The target was glutathione peroxidase from Pancrustacea.

Target sequence: MCQAVCVLLAMTLVLQCCKGEDFYSHTIKDHNGNDVSLEQYRGKVTLVVNVASRCGYTEKTYRELKKLHDILSFGGFFSVLAFPCSQFGDQELSDMSEIIDFVTSEFDVEFPIFNKINVIGEHADPAFKRLIEESSVVPDWNFYKYLVDETGHTVKAWGTRTSIEEVFDDIQAAVDKAKGASKPDDSKNFASSTTDASKDEL

Starting nanobody, numbered sequentially along the chain: EVQLVESGGRLVRTGGSLRLSCAASGSTSSIDVMGWFRQAPGKEREVVALIFIKLGETWHADFVKGRFTISRDNAKNTVYLQMNSLKPEDTAVYYCAALDTKEKKEYWGQGTQVTVSS

In silico complex, binder last:
Amino acid sequence: MCQAVCVLLAMTLVLQCCKGEDFYSHTIKDHNGNDVSLEQYRGKVTLVVNVASRCGYTEKTYRELKKLHDILSFGGFFSVLAFPCSQFGDQELSDMSEIIDFVTSEFDVEFPIFNKINVIGEHADPAFKRLIEESSVVPDWNFYKYLVDETGHTVKAWGTRTSIEEVFDDIQAAVDKAKGASKPDDSKNFASSTTDASKDEL
Amino acid sequence: EVQLVESGGRLVRTGGSLRLSCAASGSTSSIDVMGWFRQAPGKEREVVALIFIKLGETWHADFVKGRFTISRDNAKNTVYLQMNSLKPEDTAVYYCAALDTKEKKEYWGQGTQVTVSS
Repeated sequence: MCQAVCVLLAMTLVLQCCKGEDFYSHTIKDHNGNDVSLEQYRGKVTLVVNVASRCGYTEKTYRELKKLHDILSFGGFFSVLAFPCSQFGDQELSDMSEIIDFVTSEFDVEFPIFNKINVIGEHADPAFKRLIEESSVVPDWNFYKYLVDETGHTVKAWGTRTSIEEVFDDIQAAVDKAKGASKPDDSKNFASSTTDASKDEL
Repeated sequence: EVQLVESGGRLVRTGGSLRLSCAASGSTSSIDVMGWFRQAPGKEREVVALIFIKLGETWHADFVKGRFTISRDNAKNTVYLQMNSLKPEDTAVYYCAALDTKEKKEYWGQGTQVTVSS
């Protein structure tokens, strides 16, 4: 009895330590420095990107990310998540307010831009480090892309030179899977005759 | 506030052409994206083509590239889908959609049926 409780408590503690094992179980900082739980993205697909404002890839990639976000955000199953990072060529701006002003004014970005982080090395952000561990893809430049599925696990990753256009179908397929997992409506044909009284009151 | 009304869906033969129209009314000045989705029986709704109004760009899904063309008439607030070389697999209900990305609001039309016969 007492030993079984200790084992259960130890298993519970291990499960809580392992709760940081998927990307959505982390808390990060938004561009204002406020804590944001990534749990809000569970059930959705995200494309997670380390970004910089003064890279040769900046304009093309931000314009592609804006279009991708707008295409796939219909239905609420997708978001781009951008993490500014200065580690590659020192190509990100110093202040978060400058970063936000730049990307909003130049690219009409509406997807989340989070606080600037490190993505590699001893001080790498724990959430981003999880993406690297799951994919075995270590970023060596700006604009690496990590596809996170609806369960918070990294399923694909691509480097700087791979365009969003080249990988659109992979991202779309992940989004379609997430939509199907949340609400398969084709089984409702047999239930439609019995329970729509609440709809009639609308 | 935004209302979308589709028109132009009908029965056509394989290899035929069809033009869909979507008229937008109401508070349309904040709409950033307009376009077309389709839903075949038993399938998920899928994006066909979009216009990014502020960017002045278009996007087409690979399964319609070279056959369908989206366009917009700014003066009439109307978006068109020109559908050429139609195939039986293009049979679906086609929905007009609009997105206000700042307000995170989606607007959908009622849909127009396109049926492509052999």

Nothing here was measured: the structures and the outcomes alike came from computational prediction.

The first step was Leu99Lys, in the binder's CDR3, where the leucine rested against the target's Phe74. The variant's predicted affinity for the target was higher than that of the starting design. The binder shifted, and the lysine kept the Phe74 contact while adding a hydrogen bond to the target's Ser73. Its long hydrocarbon stem probably stood in for leucine against the ring, leaving the amino tip free to reach a polar partner. Leu99Lys was carried forward, and this variant became the baseline, the design against which further mutations were judged.

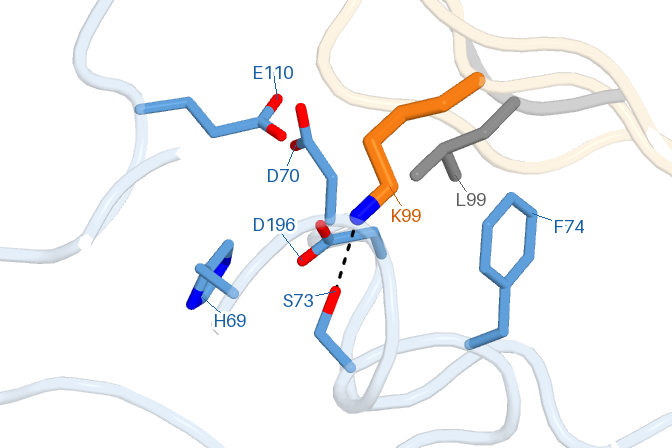
Leu99Lys is shown with the old side chain in gray, the new one in orange, and target residues including Asp70, Ser73 and Phe74 in blue. Only one of the repeated predictions is pictured each time, with dashes for its possible hydrogen bonds; only those that persist from model to model count as bonds in the text.

Phe52Glu replaced a CDR2 ring that lay against Lys67, Asp70 and Ile71 on a target helix. For this variant, predicted affinity relative to the baseline fell sharply. The pose moved, the glutamate ended up near the like charge of the target's Asp108, and the binder's Lys54 lost a salt bridge to that residue. Lost packing and added repulsion probably both contributed.

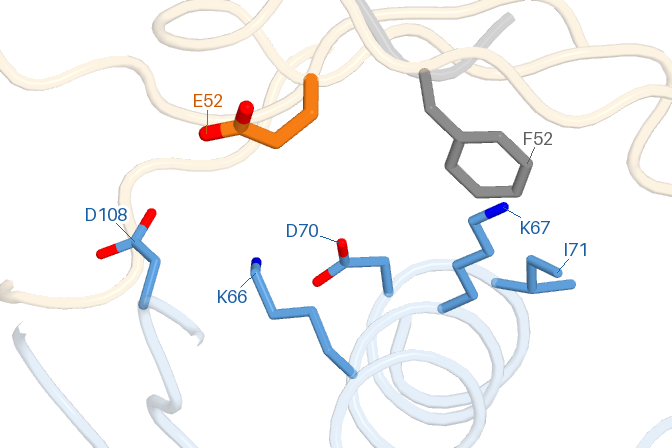
Phe52Glu is shown with the target's Lys66, Lys67, Asp70, Ile71 and Asp108.

Val33Leu lengthened a CDR1 side chain that touched the target's Asp70 and Phe74. With this mutation, the binder's computed affinity fell. Leucine reached the same two residues, but the binder moved and its Lys54 lost the salt bridge to the target's Asp108. The extra carbon seemed to displace the binder without finding a new partner.

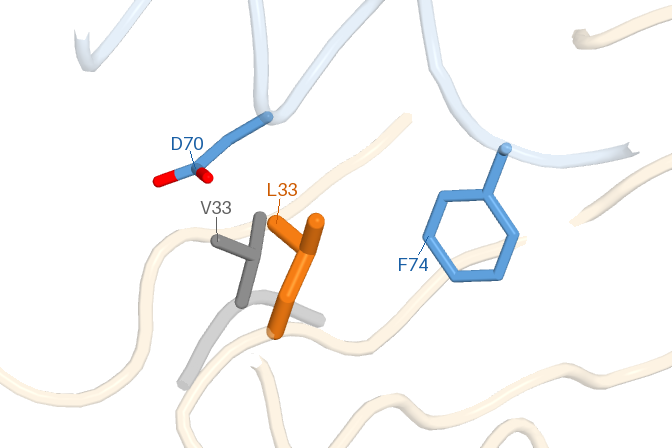
Val33Leu is shown with the target's Asp70 and Phe74.

Lys104Leu changed a CDR3 residue that had no lasting contact with the target. The modelled interaction suffered greatly. Leucine only grazed the target's Glu110, and the contacts did not explain so large a loss. Removing a positive charge near an acidic part of the target was one possible cause.

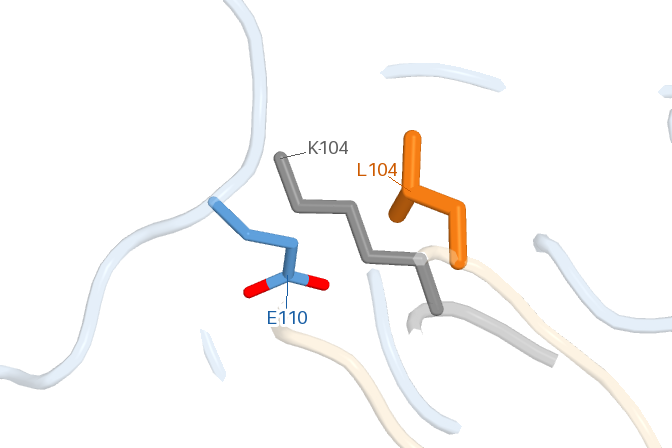
Lys104Leu is shown with the target's Glu110.

Lys99Arg exchanged one basic residue for another at the CDR3 position that touched the target's Ser73 and Phe74. The variant's engagement with the target was predicted to fade. In a shifted pose, arginine kept both contacts and added packing and a salt bridge with the target's Asp70. Accommodating its broader head may have cost more than the new contacts returned.

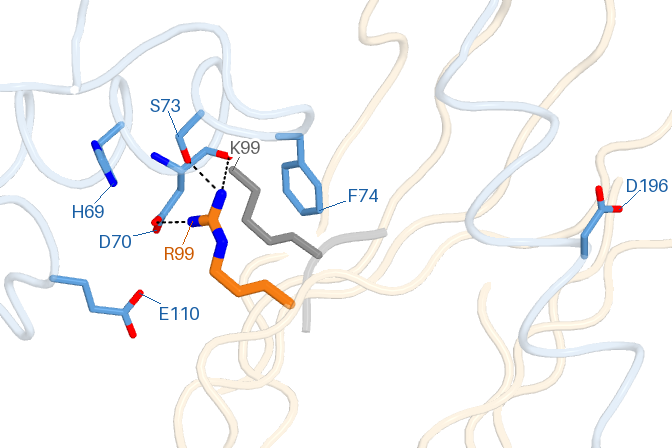
Lys99Arg is shown with target residues including Asp70, Ser73 and Phe74.

Asp32Trp put a large aromatic residue into CDR1, where the aspartate only brushed the target's Lys66. Set against the baseline, the variant's predicted affinity came out behind. Tryptophan formed a hydrogen bond to the target's Asp70, and the altered pose brought the binder's Glu44 against the target's Lys183. The indole was perhaps too bulky and greasy for these charged surroundings.

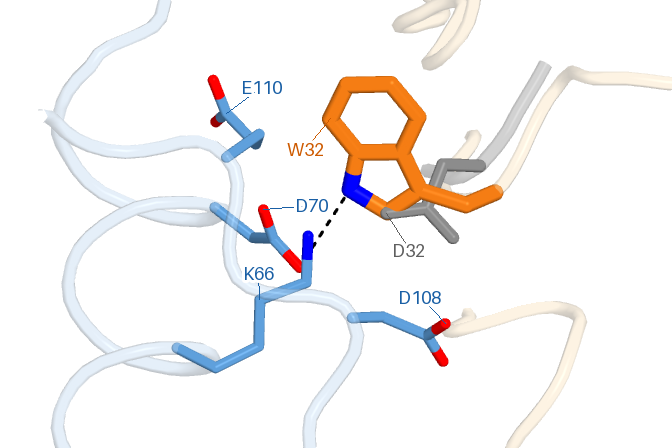
Asp32Trp is shown with the target's Lys66, Asp70, Asp108 and Glu110.

Asp32Phe replaced the same aspartate, lying just within reach of the target's Lys66, with a wholly nonpolar ring. In the prediction, this variant's affinity seemed lower than the baseline's. Phenylalanine lay against the target's Asp70 and Glu110. As the binder moved, its Trp59 met the target's Lys67, but its Val33 and Phe52 parted from the target's Asp70 and Ile71, respectively. A ring offers carboxylates little, and here it apparently disturbed useful packing too.

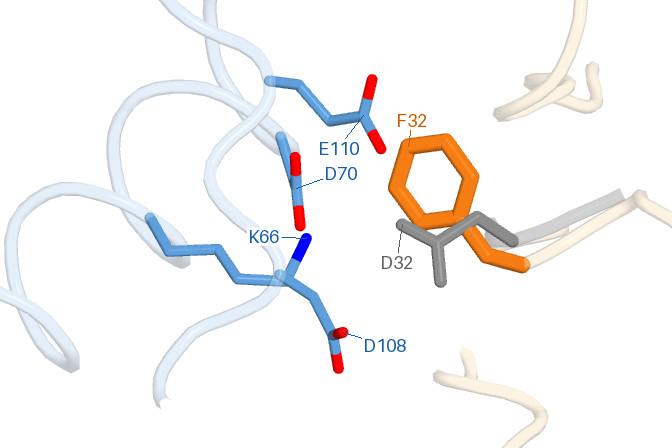
Asp32Phe is shown with the target's Lys66, Asp70, Asp108 and Glu110.

Thr101Gly removed a CDR3 side chain that made only glancing contact with the target's Lys66 and Glu110. For this variant, computed affinity relative to the baseline rose. Glycine just reached Glu110, and in the adjusted pose the binder's Glu44 touched the target's Lys183. Less bulk or a freer backbone may have let the loop settle more comfortably. Thr101Gly joined Leu99Lys in the baseline.

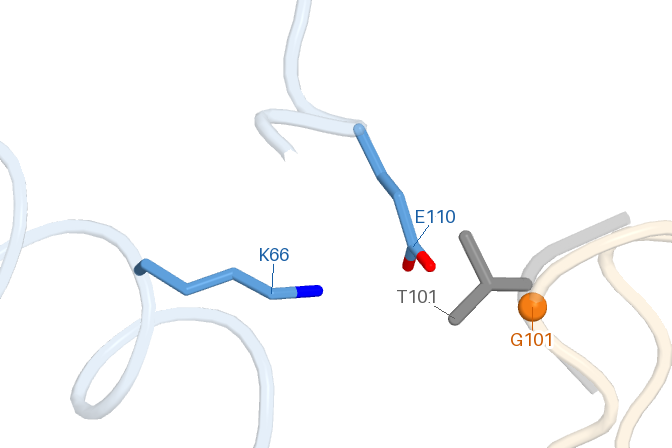
Thr101Gly is shown with the target's Lys66 and Glu110.

Ala98Tyr enlarged a CDR3 residue that skimmed the target's Phe74. With this mutation, predicted affinity stayed about where it was. Tyrosine made no more of Phe74 than alanine had, although a shift put the binder's Asp32 near the target's Asp70 and the binder's Lys104 against the target's Glu110. The added ring probably lay mostly outside the interface. Alanine was retained.

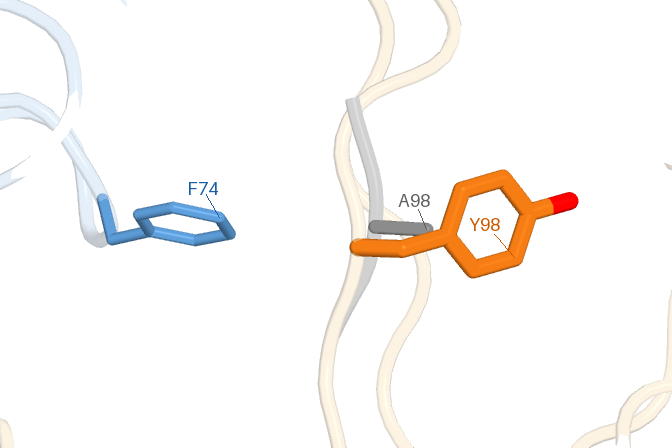
Ala98Tyr is shown with the target's Phe74.

Glu106Ile altered a CDR3 glutamate that leaned on the target's Phe74 and hydrogen-bonded to the backbone of the adjacent Gly75. The predicted interaction suffered severely. The binder could not be placed with confidence, so there were no new contacts to interpret. A branched, nonpolar side chain may have been a poor match for the exposed backbone of this target loop.

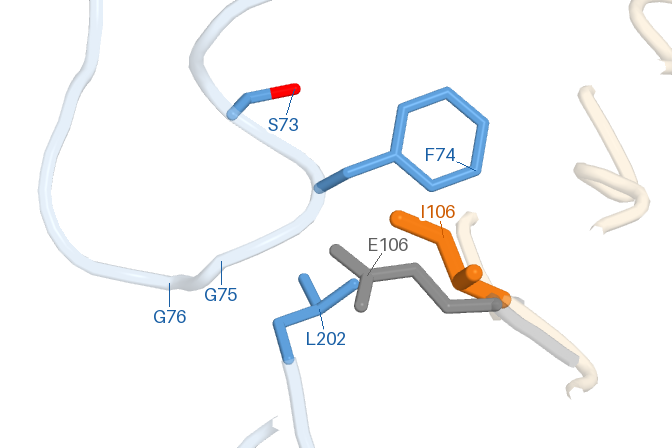
Glu106Ile is shown with target residues including Ser73, Phe74, Gly75 and Gly76.

Leu50Tyr changed a CDR2 leucine nestled against the target's Ile71 and Phe74. Engagement with the target was expected to fade drastically. No reliable arrangement of the complex emerged. A plausible inference was that this hydrophobic spot had room for leucine but not for a longer, rigid ring tipped with a hydroxyl.

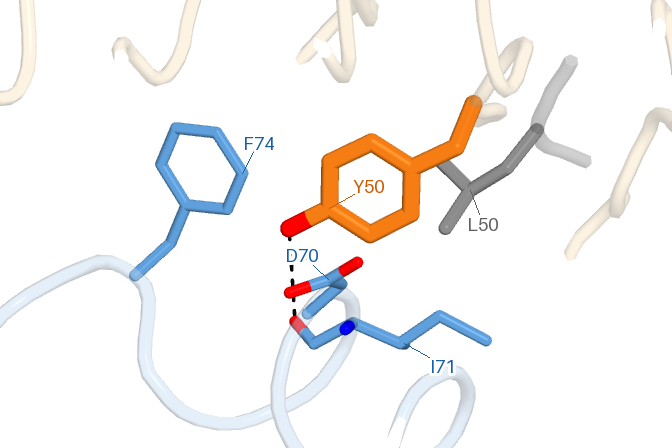
Leu50Tyr is shown with the target's Asp70, Ile71 and Phe74.

Gly101Leu put a side chain back where the CDR3 glycine lightly touched the target's Glu110. The variant's computed affinity came out far behind the baseline's. Leucine pressed against the target's Asp70 and Glu110, and the binder's Val33 lost its contact with Asp70. The shift also took the binder's Asp32 away from the target's Asp108 and Glu110, but that relief was evidently not enough. With glycine ahead of both threonine and leucine, this position appeared to favor minimal bulk.

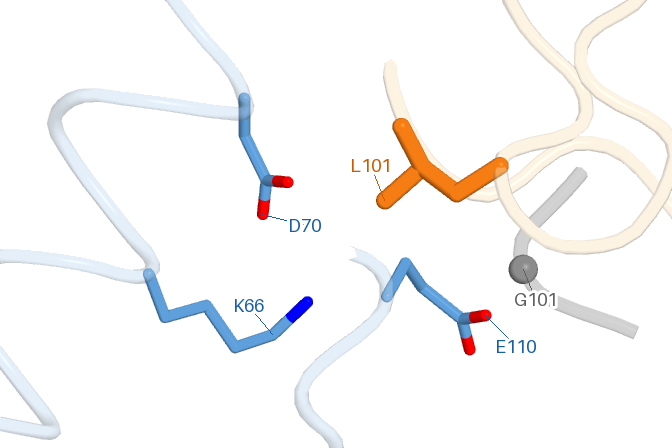
Gly101Leu is shown with the target's Lys66, Asp70 and Glu110.

Glu106Asp shortened the CDR3 acid that contacted the target's Phe74 and the backbone of Gly75. The variant's predicted affinity seemed much the same as the baseline's. Aspartate kept the Phe74 contact without the hydrogen bond, while in the shifted pose the binder's Lys99 reached the target's Asp70 and the binder's Glu44 left the target's Lys183. Read alongside Glu106Ile, this suggested that charge or polarity mattered more than that particular bond. Glutamate stayed in the baseline.

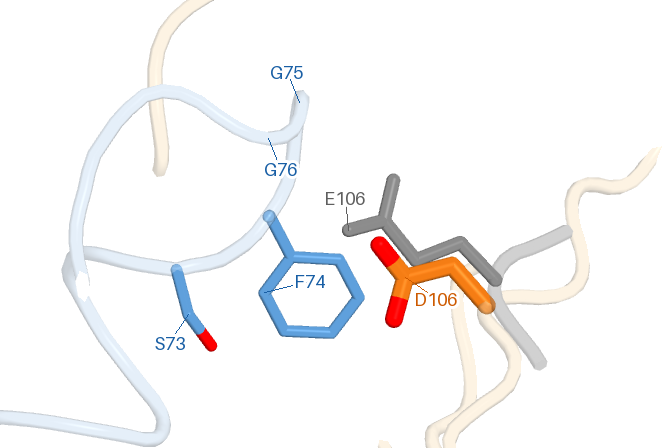
Glu106Asp is shown with the target's Ser73, Phe74, Gly75 and Gly76.

Asp32Val replaced the CDR1 aspartate, which in the current baseline sat near two like charges, the target's Asp108 and Glu110. The computed interaction suffered. Valine made contact with both acids, and the binder shifted so that its Glu44 no longer touched the target's Lys183. Removing the repulsion was apparently insufficient when the replacement covered carboxylates without offering them hydrogen bonds.

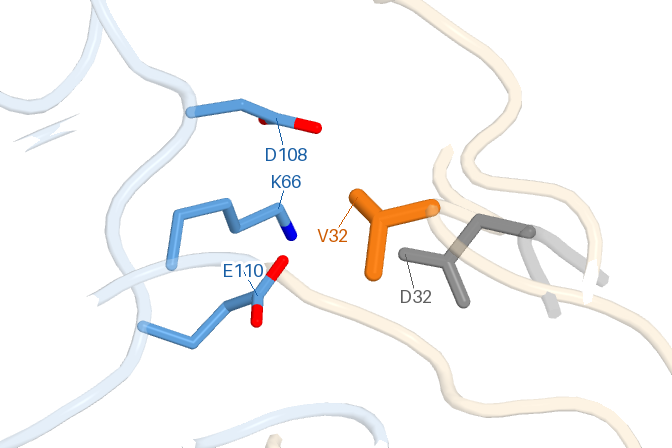
Asp32Val is shown with the target's Lys66, Asp108 and Glu110.

Lys99Ile placed a branched hydrocarbon where the CDR3 lysine bonded to the target's Ser73 and lay along Phe74. The variant's engagement was predicted to fade steeply. Its position on the target was too uncertain for contacts to be read. Isoleucine could not supply the hydrogen bond, and its branch close to the backbone may also have fitted poorly.

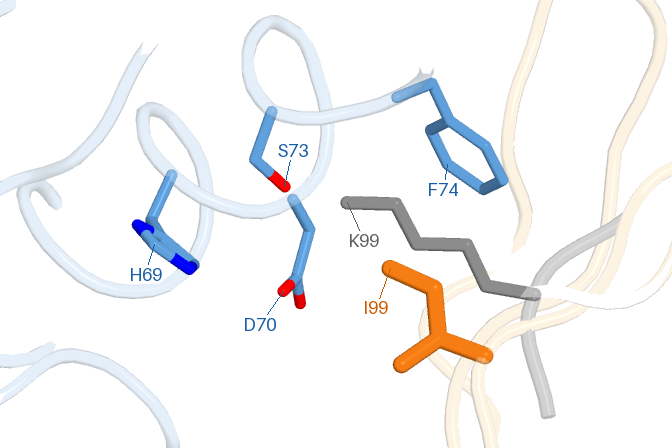
Lys99Ile is shown with the target's His69, Asp70, Ser73 and Phe74.

Lys99Arg came up again, now with Gly101 in the binder and the lysine still touching the target's Ser73 and Phe74. Set against this baseline, its predicted affinity came out far behind. Arginine stayed on Phe74 and formed salt bridges with the target's Asp70 and Glu110, but lost the Ser73 bond and approached the target's positive Lys66. The binder's Leu50 and Phe52 slipped off the target's Phe74 and Ile71, respectively, and its Glu44 left the target's Lys183. In both backgrounds, arginine seemed to gain salt bridges at the expense of overall fit.

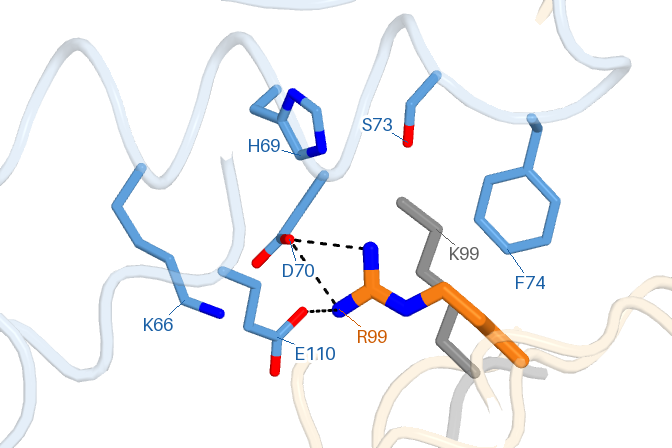
Lys99Arg is shown with target residues including Lys66, Asp70, Ser73, Phe74 and Glu110.

Asp32Asn turned the CDR1 acid near the target's Asp108 and Glu110 into an amide. This variant's predicted affinity was far higher than the baseline's. Asparagine hydrogen-bonded to both acids. In the new pose, the binder's Leu55 met the target's Lys66 and Phe107, and the binder's Glu57 gained a salt bridge to the target's Arg63. Meanwhile the binder's Val33 and Glu44 left the target's Phe74 and Lys183, respectively. Tryptophan, phenylalanine and valine had also removed the charge, so the likely advantage lay in keeping aspartate's compact shape while donating hydrogen bonds to the acidic pair. Asp32Asn entered the baseline.

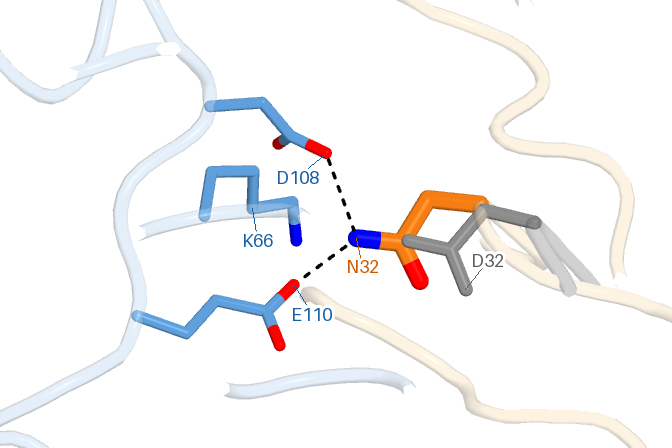
Asp32Asn is shown with the target's Lys66, Asp108 and Glu110.

Leu55Glu introduced a charge where the CDR2 leucine now rested on the target's Lys66 and Phe107. For this variant, modelled affinity relative to the baseline fell a long way. Glutamate found no stable partner. The binder's Asn32 and Lys54 lost their contacts with the target's Asp108, and its Glu57 lost the bridge to the target's Arg63. New contacts, from the binder's Val33 to the target's Phe74 and from its Glu44 and Arg45 to the target's Lys179, did not compensate. Leucine's nonpolar packing had probably helped hold this side of the interface together.

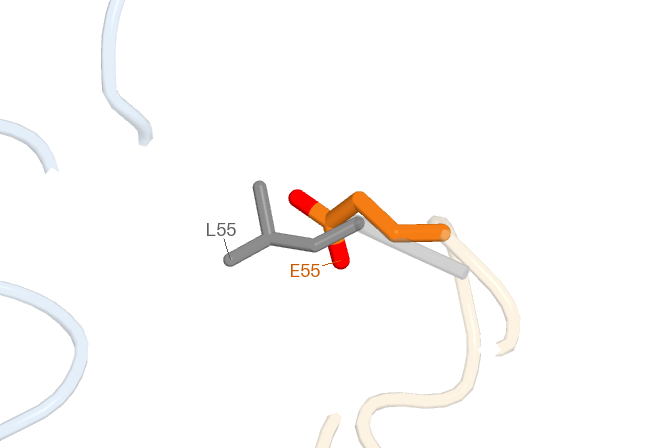
Leu55Glu is shown with the old binder laid onto the new pose, with no target residue close enough to be drawn.

The best design overall carried Asp32Asn, Leu99Lys and Thr101Gly. It was predicted to bind far better than the starting nanobody, and its interface was modelled with confidence.

Final sequence: EVQLVESGGRLVRTGGSLRLSCAASGSTSSINVMGWFRQAPGKEREVVALIFIKLGETWHADFVKGRFTISRDNAKNTVYLQMNSLKPEDTAVYYCAAKDGKEKKEYWGQGTQVTVSS

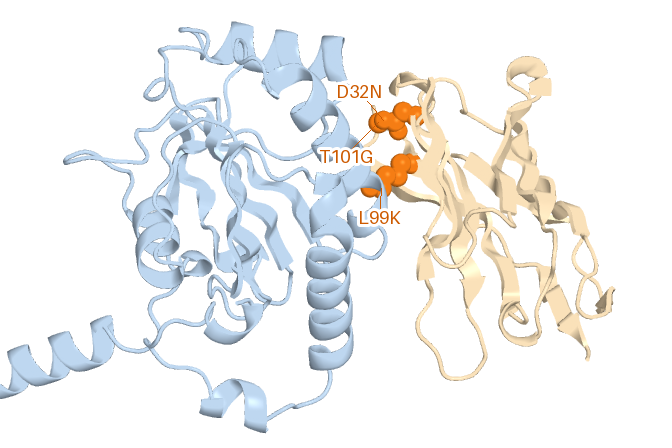
The whole final complex is shown with the target in pale blue, the binder in pale orange, and the side chains that differ from the start as orange spheres.

Taken together, the predictions favored a binder that enclosed the target's Ile71 and Phe74 with closely fitting nonpolar surfaces. The binder's Phe37, Leu50, Ala97, Lys99, Glu106 and Trp108 surrounded Phe74, while its Leu50, Phe52 and Trp59 covered Ile71. Its Leu55 extended the packing to the target's Lys66 and Phe107, and its Glu57 paired with the target's Arg63 and Lys67. Binder positions 37, 57, 59, 97 and 108 were never varied, so their roles rested on modelled contacts alone.

Around that core, the predictions favored a small neutral amide at binder position 32, facing the target's Asp108 and Glu110, and lysine at binder position 99, serving both Ser73 and Phe74 of the target. Elsewhere in the binder they preferred glycine at 101, lysine over leucine at 104, and either acid at 106, while tyrosine at 98 added nothing. They disfavored extra bulk at 33, 50 and 101, glutamate in place of the hydrophobic residues at 52 and 55, and hydrophobic replacements at 32, 99 and 106. Arginine at 99 was also disfavored, despite its additional salt bridges.